Residue replacements in a minibinder directed at a PadR N-terminal domain protein

The target was a transcription regulator PadR N-terminal domain-containing protein from Candidatus Bathyarchaeota. Proteins of the PadR family are transcriptional regulators that bind DNA through a winged-helix domain. Every structure described here was computed, and the changes in binding are likewise a model's predictions, not laboratory observations.

Target sequence: MECTGSAELYLDQLIKRLIINLLDIHLLRILQKKPLWGYKIKKFIETTYGIKIRHSILYPTLNELEKNGFLDSQKKTKSGRVRKVYKITEKGKKYIESYYYILNDQIHNKDLI

The site considered here combined three kinds of surface. Helices supplied Tyr39, His55, Ser56, Tyr59, Pro60 and Asn63; strands supplied Lys75, Arg81, Val82, Arg83 and Lys84; loops supplied Trp37, Arg54 and Ser79. It was therefore rich in positive charge, with aromatic and small polar patches between the basic residues.

The binder was a small helical protein of 73 residues.

Starting sequence of the binder: SSAADERFRQHTMNNFGFDEAEADEAVRLAKEAGADLSDPDFIRRLGNAYDELADDPNKPIDAFEASVKKVLQ

Modelled complex:
């Protein structure tokens, strides 16, 4: 019998909170590796983190990141259909670096002094 | 097109990632199926169905049409 009790539920909830509440950061992290379509980003999140993310959360988040200069997009046409391919900017890379700096302080409890 | 049609068109682009041609087709398909494009309950159920059915990145309009039919049946 698998132990699917409260311990697994808390871990699943923690993973979901980390990904969903910091979705902008994780979208930028994913796009550091290569430019991707929104649909491919959605599939990556589902396969890697086990989280089904709604279209109505993903696309507005991508659009806001682009609006604020953390992402660029390039339209690609395939069979008469236009798709946005998102790419991280230098501003986006610096934002990730700031996130890692903050996280490193927390890991070492330096922010608790 | 009507104001409701334009709001729905923009909704599909902003929330489903449709391009302009796909958004135009989505409006046409939903109206042909008899959907009320201003009904918040239709919009909510459509989003749920689309999240469930959209699996092929090359065929979003097929998944959309199936979603509309599922909501309206």
């Amino acid at each position: 019998m698998e132990c699917t009790g409260s311990a697994e539920l808390y871990l699943d909830q923690l993973i979901k909170r980390l990904i969903i509440n910091l979705l902008d950061i994780h979208l930028l992290r994913i796009l550091q590796k290569k430019p991707l379509w929104g649909y491919k980003i959605k599939k990556f999140i589902e396969t890697t983190y086990g989280i089904k993310i709604r279209h109505s959360i993903l696309y507005p988040t991508l659009n806001e990141l682009e609006k604020n200069g953390f992402l660029d997009s390039q339209k690609k046409t395939k069979s008469g259909r236009v798709r946005k391919v998102y790419k991280i900017t230098e501003k986006g890379k610096k934002y990730i670096e700031s996130y890692y700096y903050i996280l490193n302080d927390q890991i070492h409890n330096k922010d608790l002094i | 097109s009507s104001a409701a049609d334009e709001r729905f068109r923009q909704h599909t682009m902003n929330n489903f990632g449709f391009d302009e041609a796909e958004a135009d087709e989505a409006v046409r398909l939903a109206k042909e199926a008899g959907a009320d494009l201003s009904d918040p309950d239709f919009i909510r159920r459509l989003g749920n169905a689309y999240d469930e059915l959209a699996d092929d990145p090359n065929k979003p309009i097929d998944a959309f049409e199936a979603s509309v039919k599922k909501v309206l049946q």

In its modelled complex, binder Asp51, in helix 3, formed a salt bridge with target Arg54 and hydrogen bonds with His55. Nearby, Asn48 hydrogen-bonded to Arg54 and Tyr50 packed against His55. Asn15, in helix 1, lay against Ser56. Toward the strands, the side chain of Asp19 hydrogen-bonded to the backbone of Val82, Glu22 paired with Arg81 and Arg83, and Pro60 rested on Arg81. Pro57, in a loop, covered Tyr39. This sequence was the first parent sequence, and each candidate below was compared with the parent sequence of its time.

The first candidate carried isoleucine in place of Phe16, in helix 1 of the binder. Judged against the parent sequence, this variant's predicted hold on the target was neither firmer nor looser, and the parent sequence was kept. Phe16 had made only slight contact with target His55 and Tyr59, and isoleucine did the same. Binder Pro57 additionally came to pack on Trp37, without a predicted benefit. The side chain at position 16 probably contributed little to the interface.

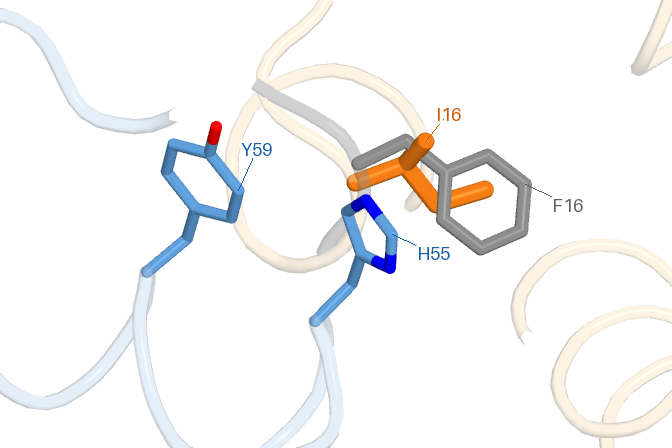
Isoleucine (orange) in place of binder Phe16 (gray), shown with target residues His55 and Tyr59 (blue). Each close-up shows one of several predicted models, with close polar atoms joined by dashes; the text goes by what most predictions agree on, which may be fewer bonds.

The next candidate had glutamate in place of Asp51, in helix 3. This replacement within the binding region was predicted to favor binding, and the variant became the new parent sequence. Aspartate had paired with target Arg54 and hydrogen-bonded to His55. Glutamate packed on both residues, kept the hydrogen bonds to His55 and added one to the backbone of Ser56. The longer acidic side chain plausibly reached more of the surface while keeping its negative charge near Arg54.

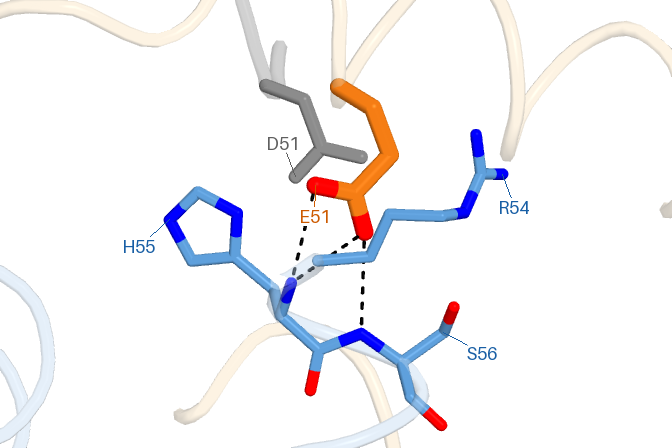
Glutamate in place of binder Asp51, with target residues Arg54, His55 and Ser56.

Histidine in place of Asn15, in helix 1, was examined next. Modeling suggested that, upon this replacement, the binder lost affinity for the target, and the parent sequence was retained. Asn15 packed on target Ser56 and shared a backbone-to-backbone hydrogen bond with it. Histidine preserved both and also touched Pro60, so the listed contacts do not explain the loss.

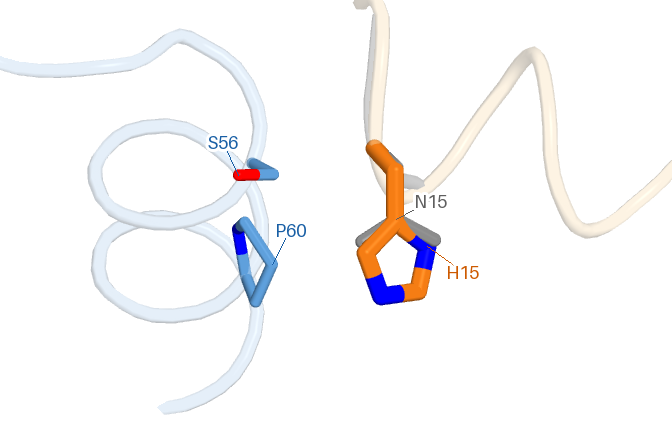
Histidine in place of binder Asn15, with target residues Ser56 and Pro60.

Another candidate placed glycine at position 58, in a loop, in place of Asn58. The sequence containing this replacement was predicted to bind the target more loosely, and it was set aside. Asn58 had made only slight contact with target Ser79, while the glycine variant gave no reliably modelled complex. Glycine has no side chain to offer and can loosen a loop, which may have contributed.

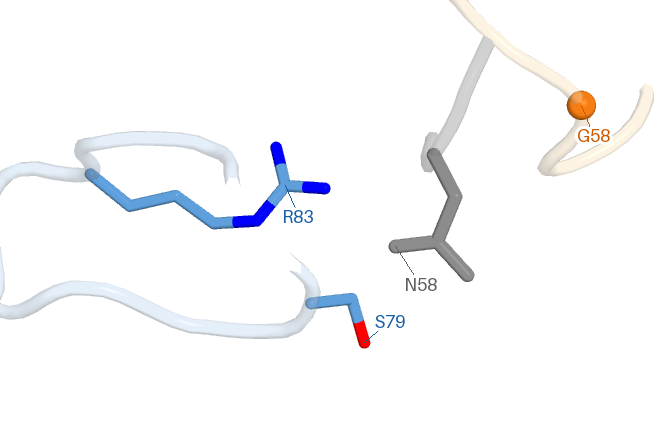
Glycine in place of binder Asn58, laid onto the earlier design's pose, with target residues Ser79 and Arg83.

Position 16 was then revisited, with tyrosine in place of Phe16. Judged against the parent sequence, the tyrosine variant's predicted hold was neither firmer nor looser, and the parent sequence stayed. Both side chains only grazed target His55 and Tyr59. The added hydroxyl group found no listed partner, which is consistent with the unchanged prediction.

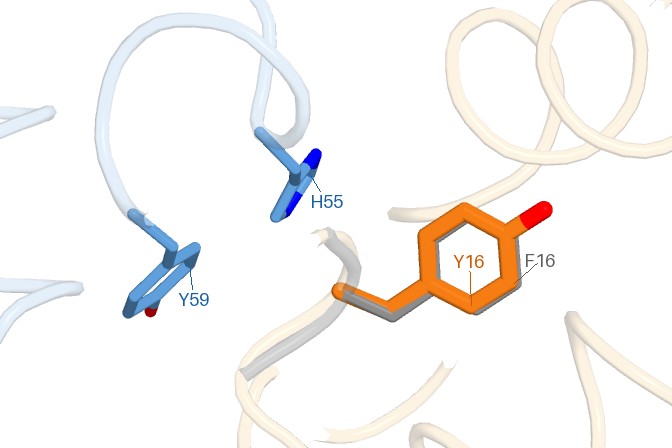
Tyrosine in place of binder Phe16, with target residues His55 and Tyr59.

The following candidate had asparagine in place of Glu51. This replacement was predicted to disfavor binding strongly, and it was not carried forward. Glu51 had packed on target Arg54 and His55 and hydrogen-bonded to His55 and Ser56; with asparagine, the model no longer placed the binder with confidence. Asparagine is shorter and uncharged, so it probably could not replace an acidic side chain beside Arg54.

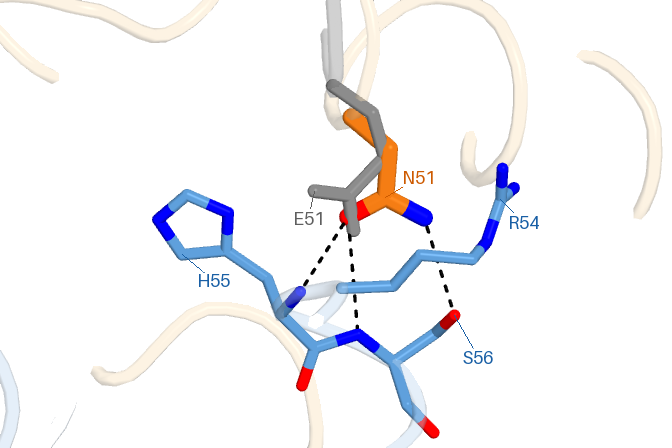
Asparagine in place of binder Glu51, with target residues Arg54, His55 and Ser56.

In the next candidate, tyrosine stood in place of Pro57, in the loop before helix 4. Modeling suggested that, upon this replacement, the binder lost much of its affinity for the target, and the parent sequence was kept. Pro57 had packed on target Trp37 and Tyr39, while its backbone hydrogen-bonded to Arg81 and Arg83. No dependable arrangement was predicted for the tyrosine variant. A bulky, uncharged side chain may have fitted poorly where compact proline had lain.

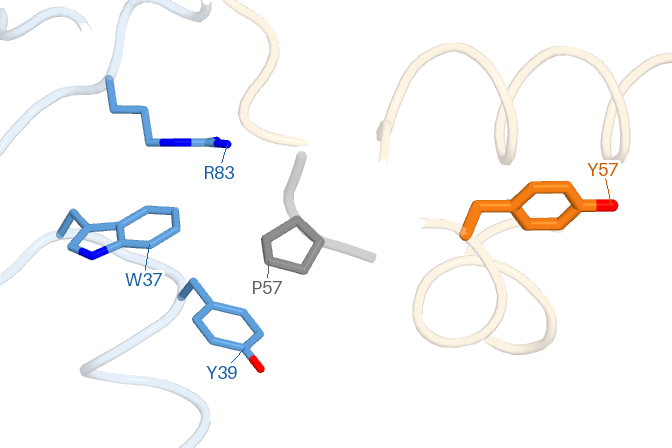
Tyrosine in place of binder Pro57, laid onto the earlier design's pose, with target residues Trp37, Tyr39 and Arg83.

Lysine in place of Glu51 came next. The sequence containing this replacement was predicted to bind the target far more loosely, and it was discarded. The packing and hydrogen bonds of Glu51 with target Arg54, His55 and Ser56 gave way to a complex the model could not settle. Lysine reverses the charge, and repulsion from Arg54 is a likely reason.

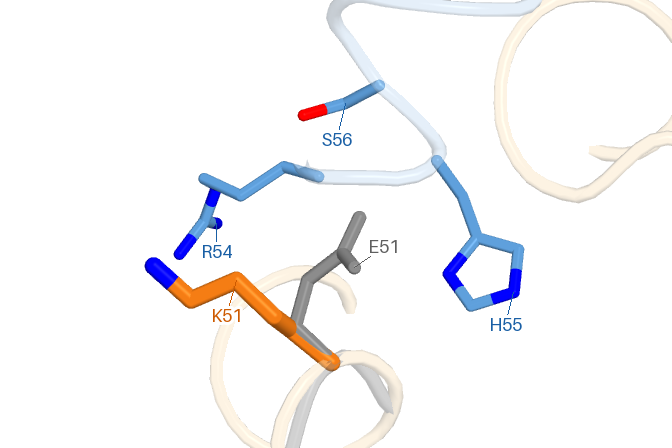
Lysine in place of binder Glu51, laid onto the earlier design's pose, with target residues Arg54, His55 and Ser56.

Lysine was also tried in place of Gly17, in a loop of the binder. Judged against the parent sequence, the lysine variant's predicted hold was much looser, and the parent sequence remained. Gly17 had only skimmed target Tyr59, yet the variant had no trustworthy predicted pose. There may simply have been too little room for a long side chain at this point.

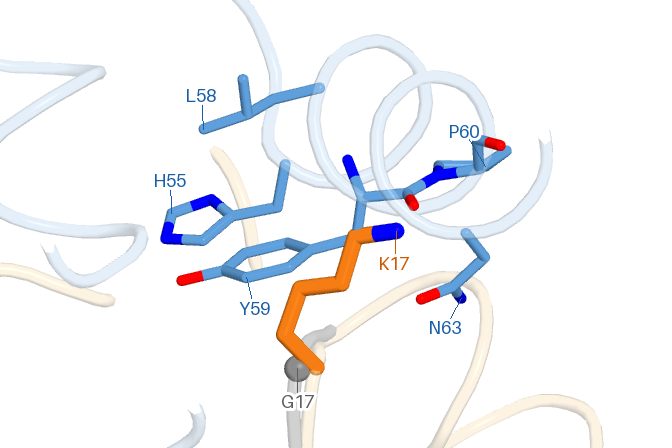
Lysine in place of binder Gly17, laid onto the earlier design's pose, with target residues His55, Leu58, Tyr59, Pro60 and Asn63.

The next candidate carried glutamine in place of Gly47, in helix 3. This replacement within the binding region was predicted to favor binding, and the variant became the new parent sequence. Gly47 had made slight contact with target Arg54, whereas Gln47 packed on Ser56. Elsewhere, binder Glu20 gained a salt bridge with Lys75. The added side chain probably helped by covering more surface, although the share due to the distant salt bridge cannot be separated.

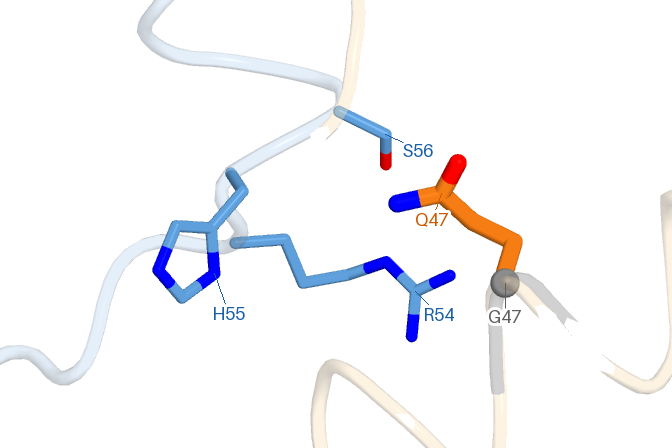
Glutamine in place of binder Gly47, with target residues Arg54, His55 and Ser56.

Aspartate was then placed at position 51 in place of Glu51, in the updated parent sequence. Modeling suggested that, upon this replacement, the binder lost much of its affinity for the target, and the change was not kept. Aspartate still packed on target Arg54 and hydrogen-bonded to His55 and Ser56, but it no longer packed on His55, and the distant pairing of Glu20 with Lys75 disappeared. The shorter side chain probably covered less of the surface, though so large a loss is not fully explained by these contacts.

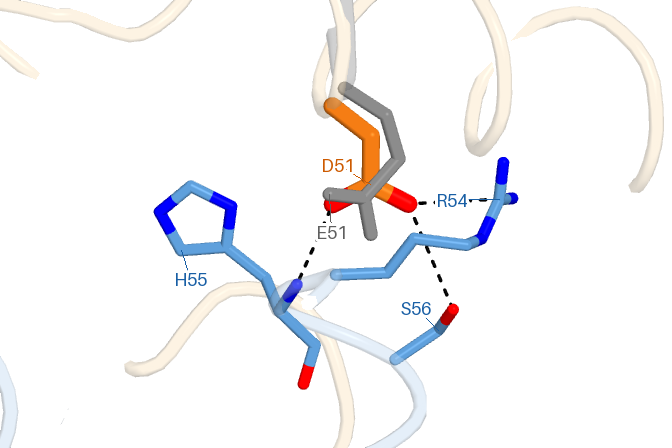
Aspartate in place of binder Glu51, with target residues Arg54, His55 and Ser56.

Glutamine in place of Asp19, in the loop between helices 1 and 2, followed. The sequence containing this replacement was predicted to bind the target far more loosely, and it was rejected. Asp19 had packed on target Val82 and hydrogen-bonded to its backbone; the glutamine variant yielded no convincing complex. Glutamine offers neither a negative charge for this basic strand nor a greasy surface for Val82, which may account for the loss.

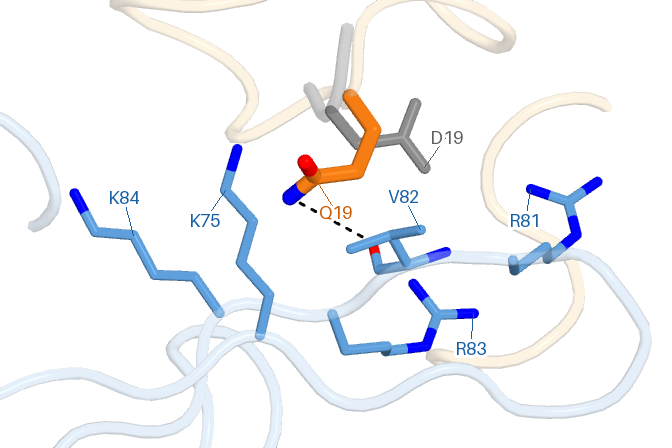
Glutamine in place of binder Asp19, with target residues Lys75, Arg81, Val82, Arg83 and Lys84.

The next candidate had glutamate in place of Pro57. Judged against the parent sequence, the glutamate variant's predicted hold was neither firmer nor looser, and the parent sequence stayed. Glutamate kept the packing on target Tyr39 and the backbone hydrogen bond to Arg81, and added a hydrogen bond to Trp37 and a salt bridge with Arg83. The acidic group suited the basic surroundings, but its new contacts may only have offset what was lost with proline.

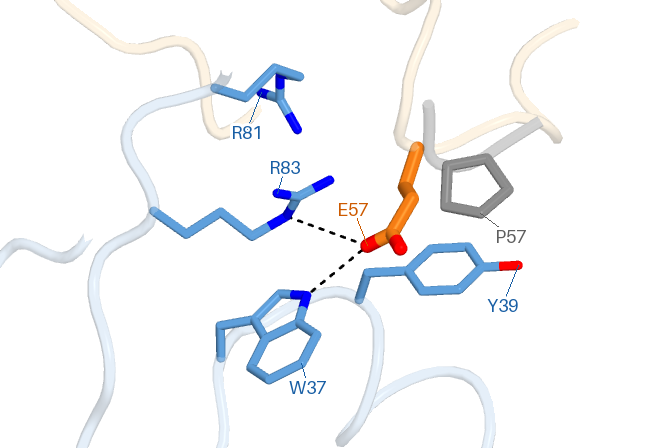
Glutamate in place of binder Pro57, with target residues Trp37, Tyr39, Arg81 and Arg83.

Glutamine in place of Ala54, in the loop after helix 3, was considered next. This replacement was predicted to disfavor binding, and the parent sequence was retained. Ala54 had made slight contact with target His55; glutamine made no lasting contact, and the pairing of binder Glu20 with Lys75 was lost. The larger polar side chain was perhaps harder to accommodate than alanine.

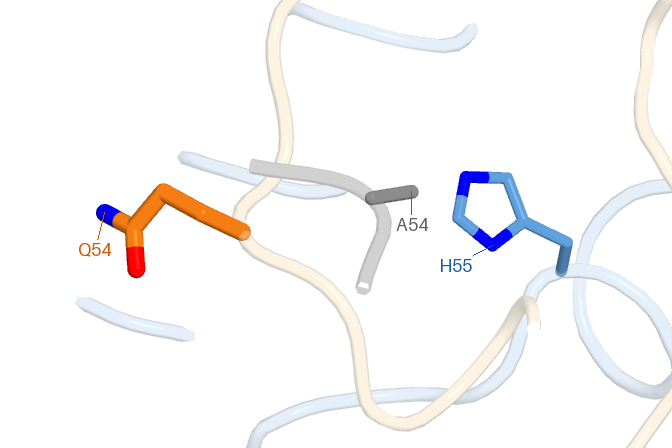
Glutamine in place of binder Ala54, with target residue His55.

Position 19 was taken up again, with methionine in place of Asp19. Modeling suggested that, upon this replacement, the binder gained affinity for the target, and the variant became the new parent sequence. The hydrogen bond from Asp19 to the backbone of target Val82 was given up, but Met19 packed on Val82 and also on Lys75 and Lys84. Its long, greasy side chain probably suited Val82 and the carbon chains of the two lysines.

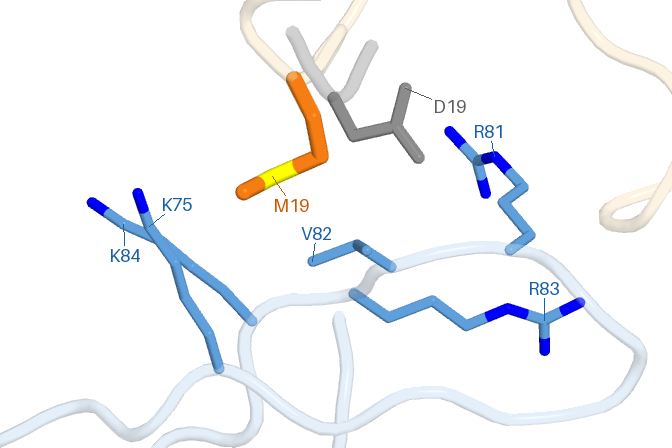
Methionine in place of binder Asp19, with target residues Lys75, Arg81, Val82, Arg83 and Lys84.

Histidine in place of Asn15 was then repeated in this altered parent sequence. The sequence containing this replacement was predicted to bind the target with unchanged tightness, and the parent sequence was kept. As before, histidine retained the contacts with target Ser56 and added packing on Pro60. The earlier loss did not recur, so the effect appeared to depend on the rest of the sequence, in a way the contacts do not explain.

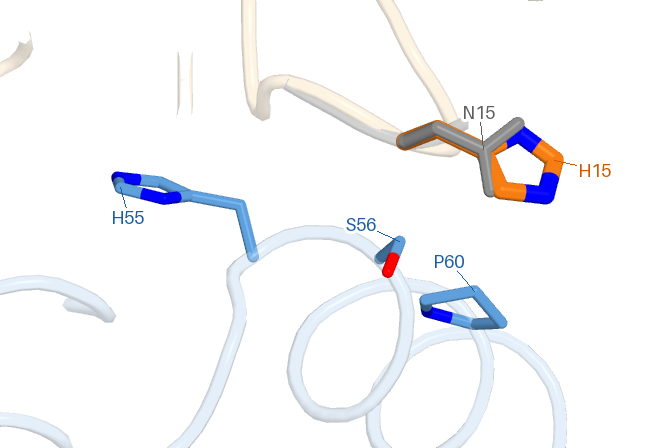
Histidine in place of binder Asn15, with target residues His55, Ser56 and Pro60.

A further candidate placed methionine at position 16 in place of Phe16. Judged against the parent sequence, the methionine variant's predicted hold was neither firmer nor looser, and it was not carried forward. Both side chains met target His55 and Tyr59 only lightly, which again suggests that this position carried little of the binding.

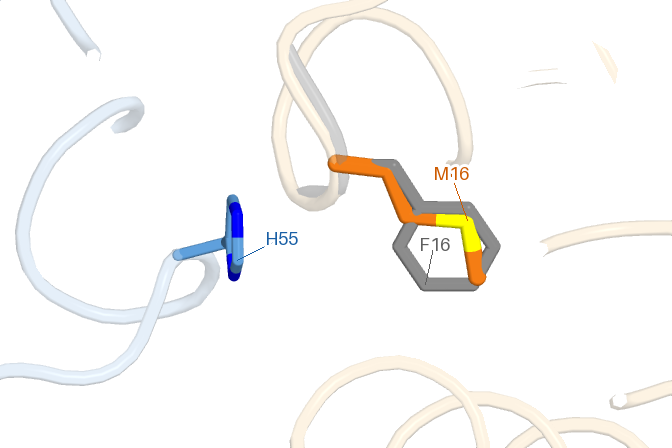
Methionine in place of binder Phe16, with target residue His55.

The last candidate had leucine in place of Pro57. This replacement was predicted to disfavor binding strongly, and the parent sequence stood. Pro57 had packed on target Trp37 and Tyr39, with its backbone hydrogen-bonded to Arg81; leucine kept no stable contact. Binder Asn58 also lost its hydrogen bond to Arg83, while binder Asp55 moved into salt bridges with target Lys42 and Lys52, but close to the like charge of Glu46. Leucine is greasy but has no charge to offer the nearby arginines, which may be part of the reason.

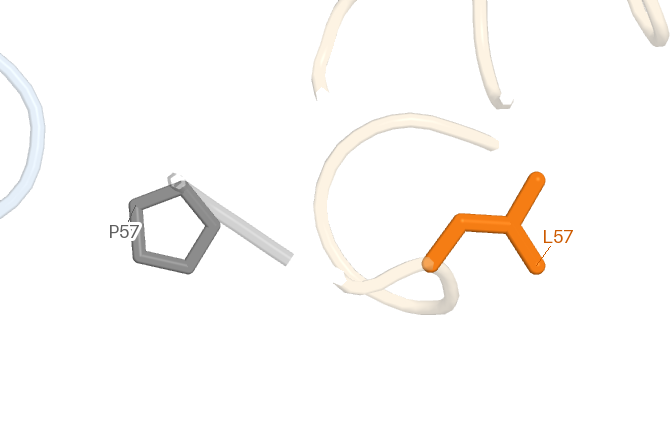
Leucine in place of binder Pro57, with the old binder laid onto the new pose and no target residue close enough to be drawn.

The best sequence overall was thus the one with methionine at position 19, glutamine at position 47 and glutamate at position 51. It was predicted to bind far better than the starting sequence, and its modelled interface was a confident one.

Final sequence of the binder: SSAADERFRQHTMNNFGFMEAEADEAVRLAKEAGADLSDPDFIRRLQNAYEELADDPNKPIDAFEASVKKVLQ

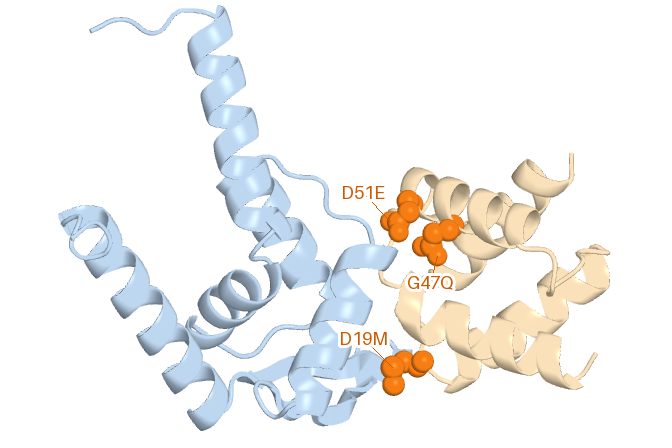
The whole final complex, with the target in pale blue, the binder in pale orange and the side chains that differ from the start as orange spheres.

Taken together, the predictions favor a binder that meets this basic surface with well-placed acidic groups and fills the spaces between them with side chains of suitable size. Position 51 was the most demanding: glutamate was favored beside Arg54, His55 and Ser56, while aspartate, asparagine and lysine were all predicted to be inferior. Position 19, facing Val82 between Lys75 and Lys84, favored a long greasy side chain; methionine was preferred to aspartate, and glutamine was strongly disfavored. At position 47, glutamine was preferred to glycine, although part of that gain may have come through Glu20 and Lys75.

At position 57, proline and glutamate were predicted to serve equally well near Trp37, Tyr39 and the arginines, whereas tyrosine and leucine are best avoided. The predictions also favor keeping Gly17, Ala54 and Asn58, each tested with a single replacement. Position 16 tolerated isoleucine, tyrosine and methionine without gain, and histidine at position 15 was at best neutral. Glu22, Asn48, Tyr50 and Pro60 also lined the modelled interface, but they were never varied, so their importance remains an inference from their contacts.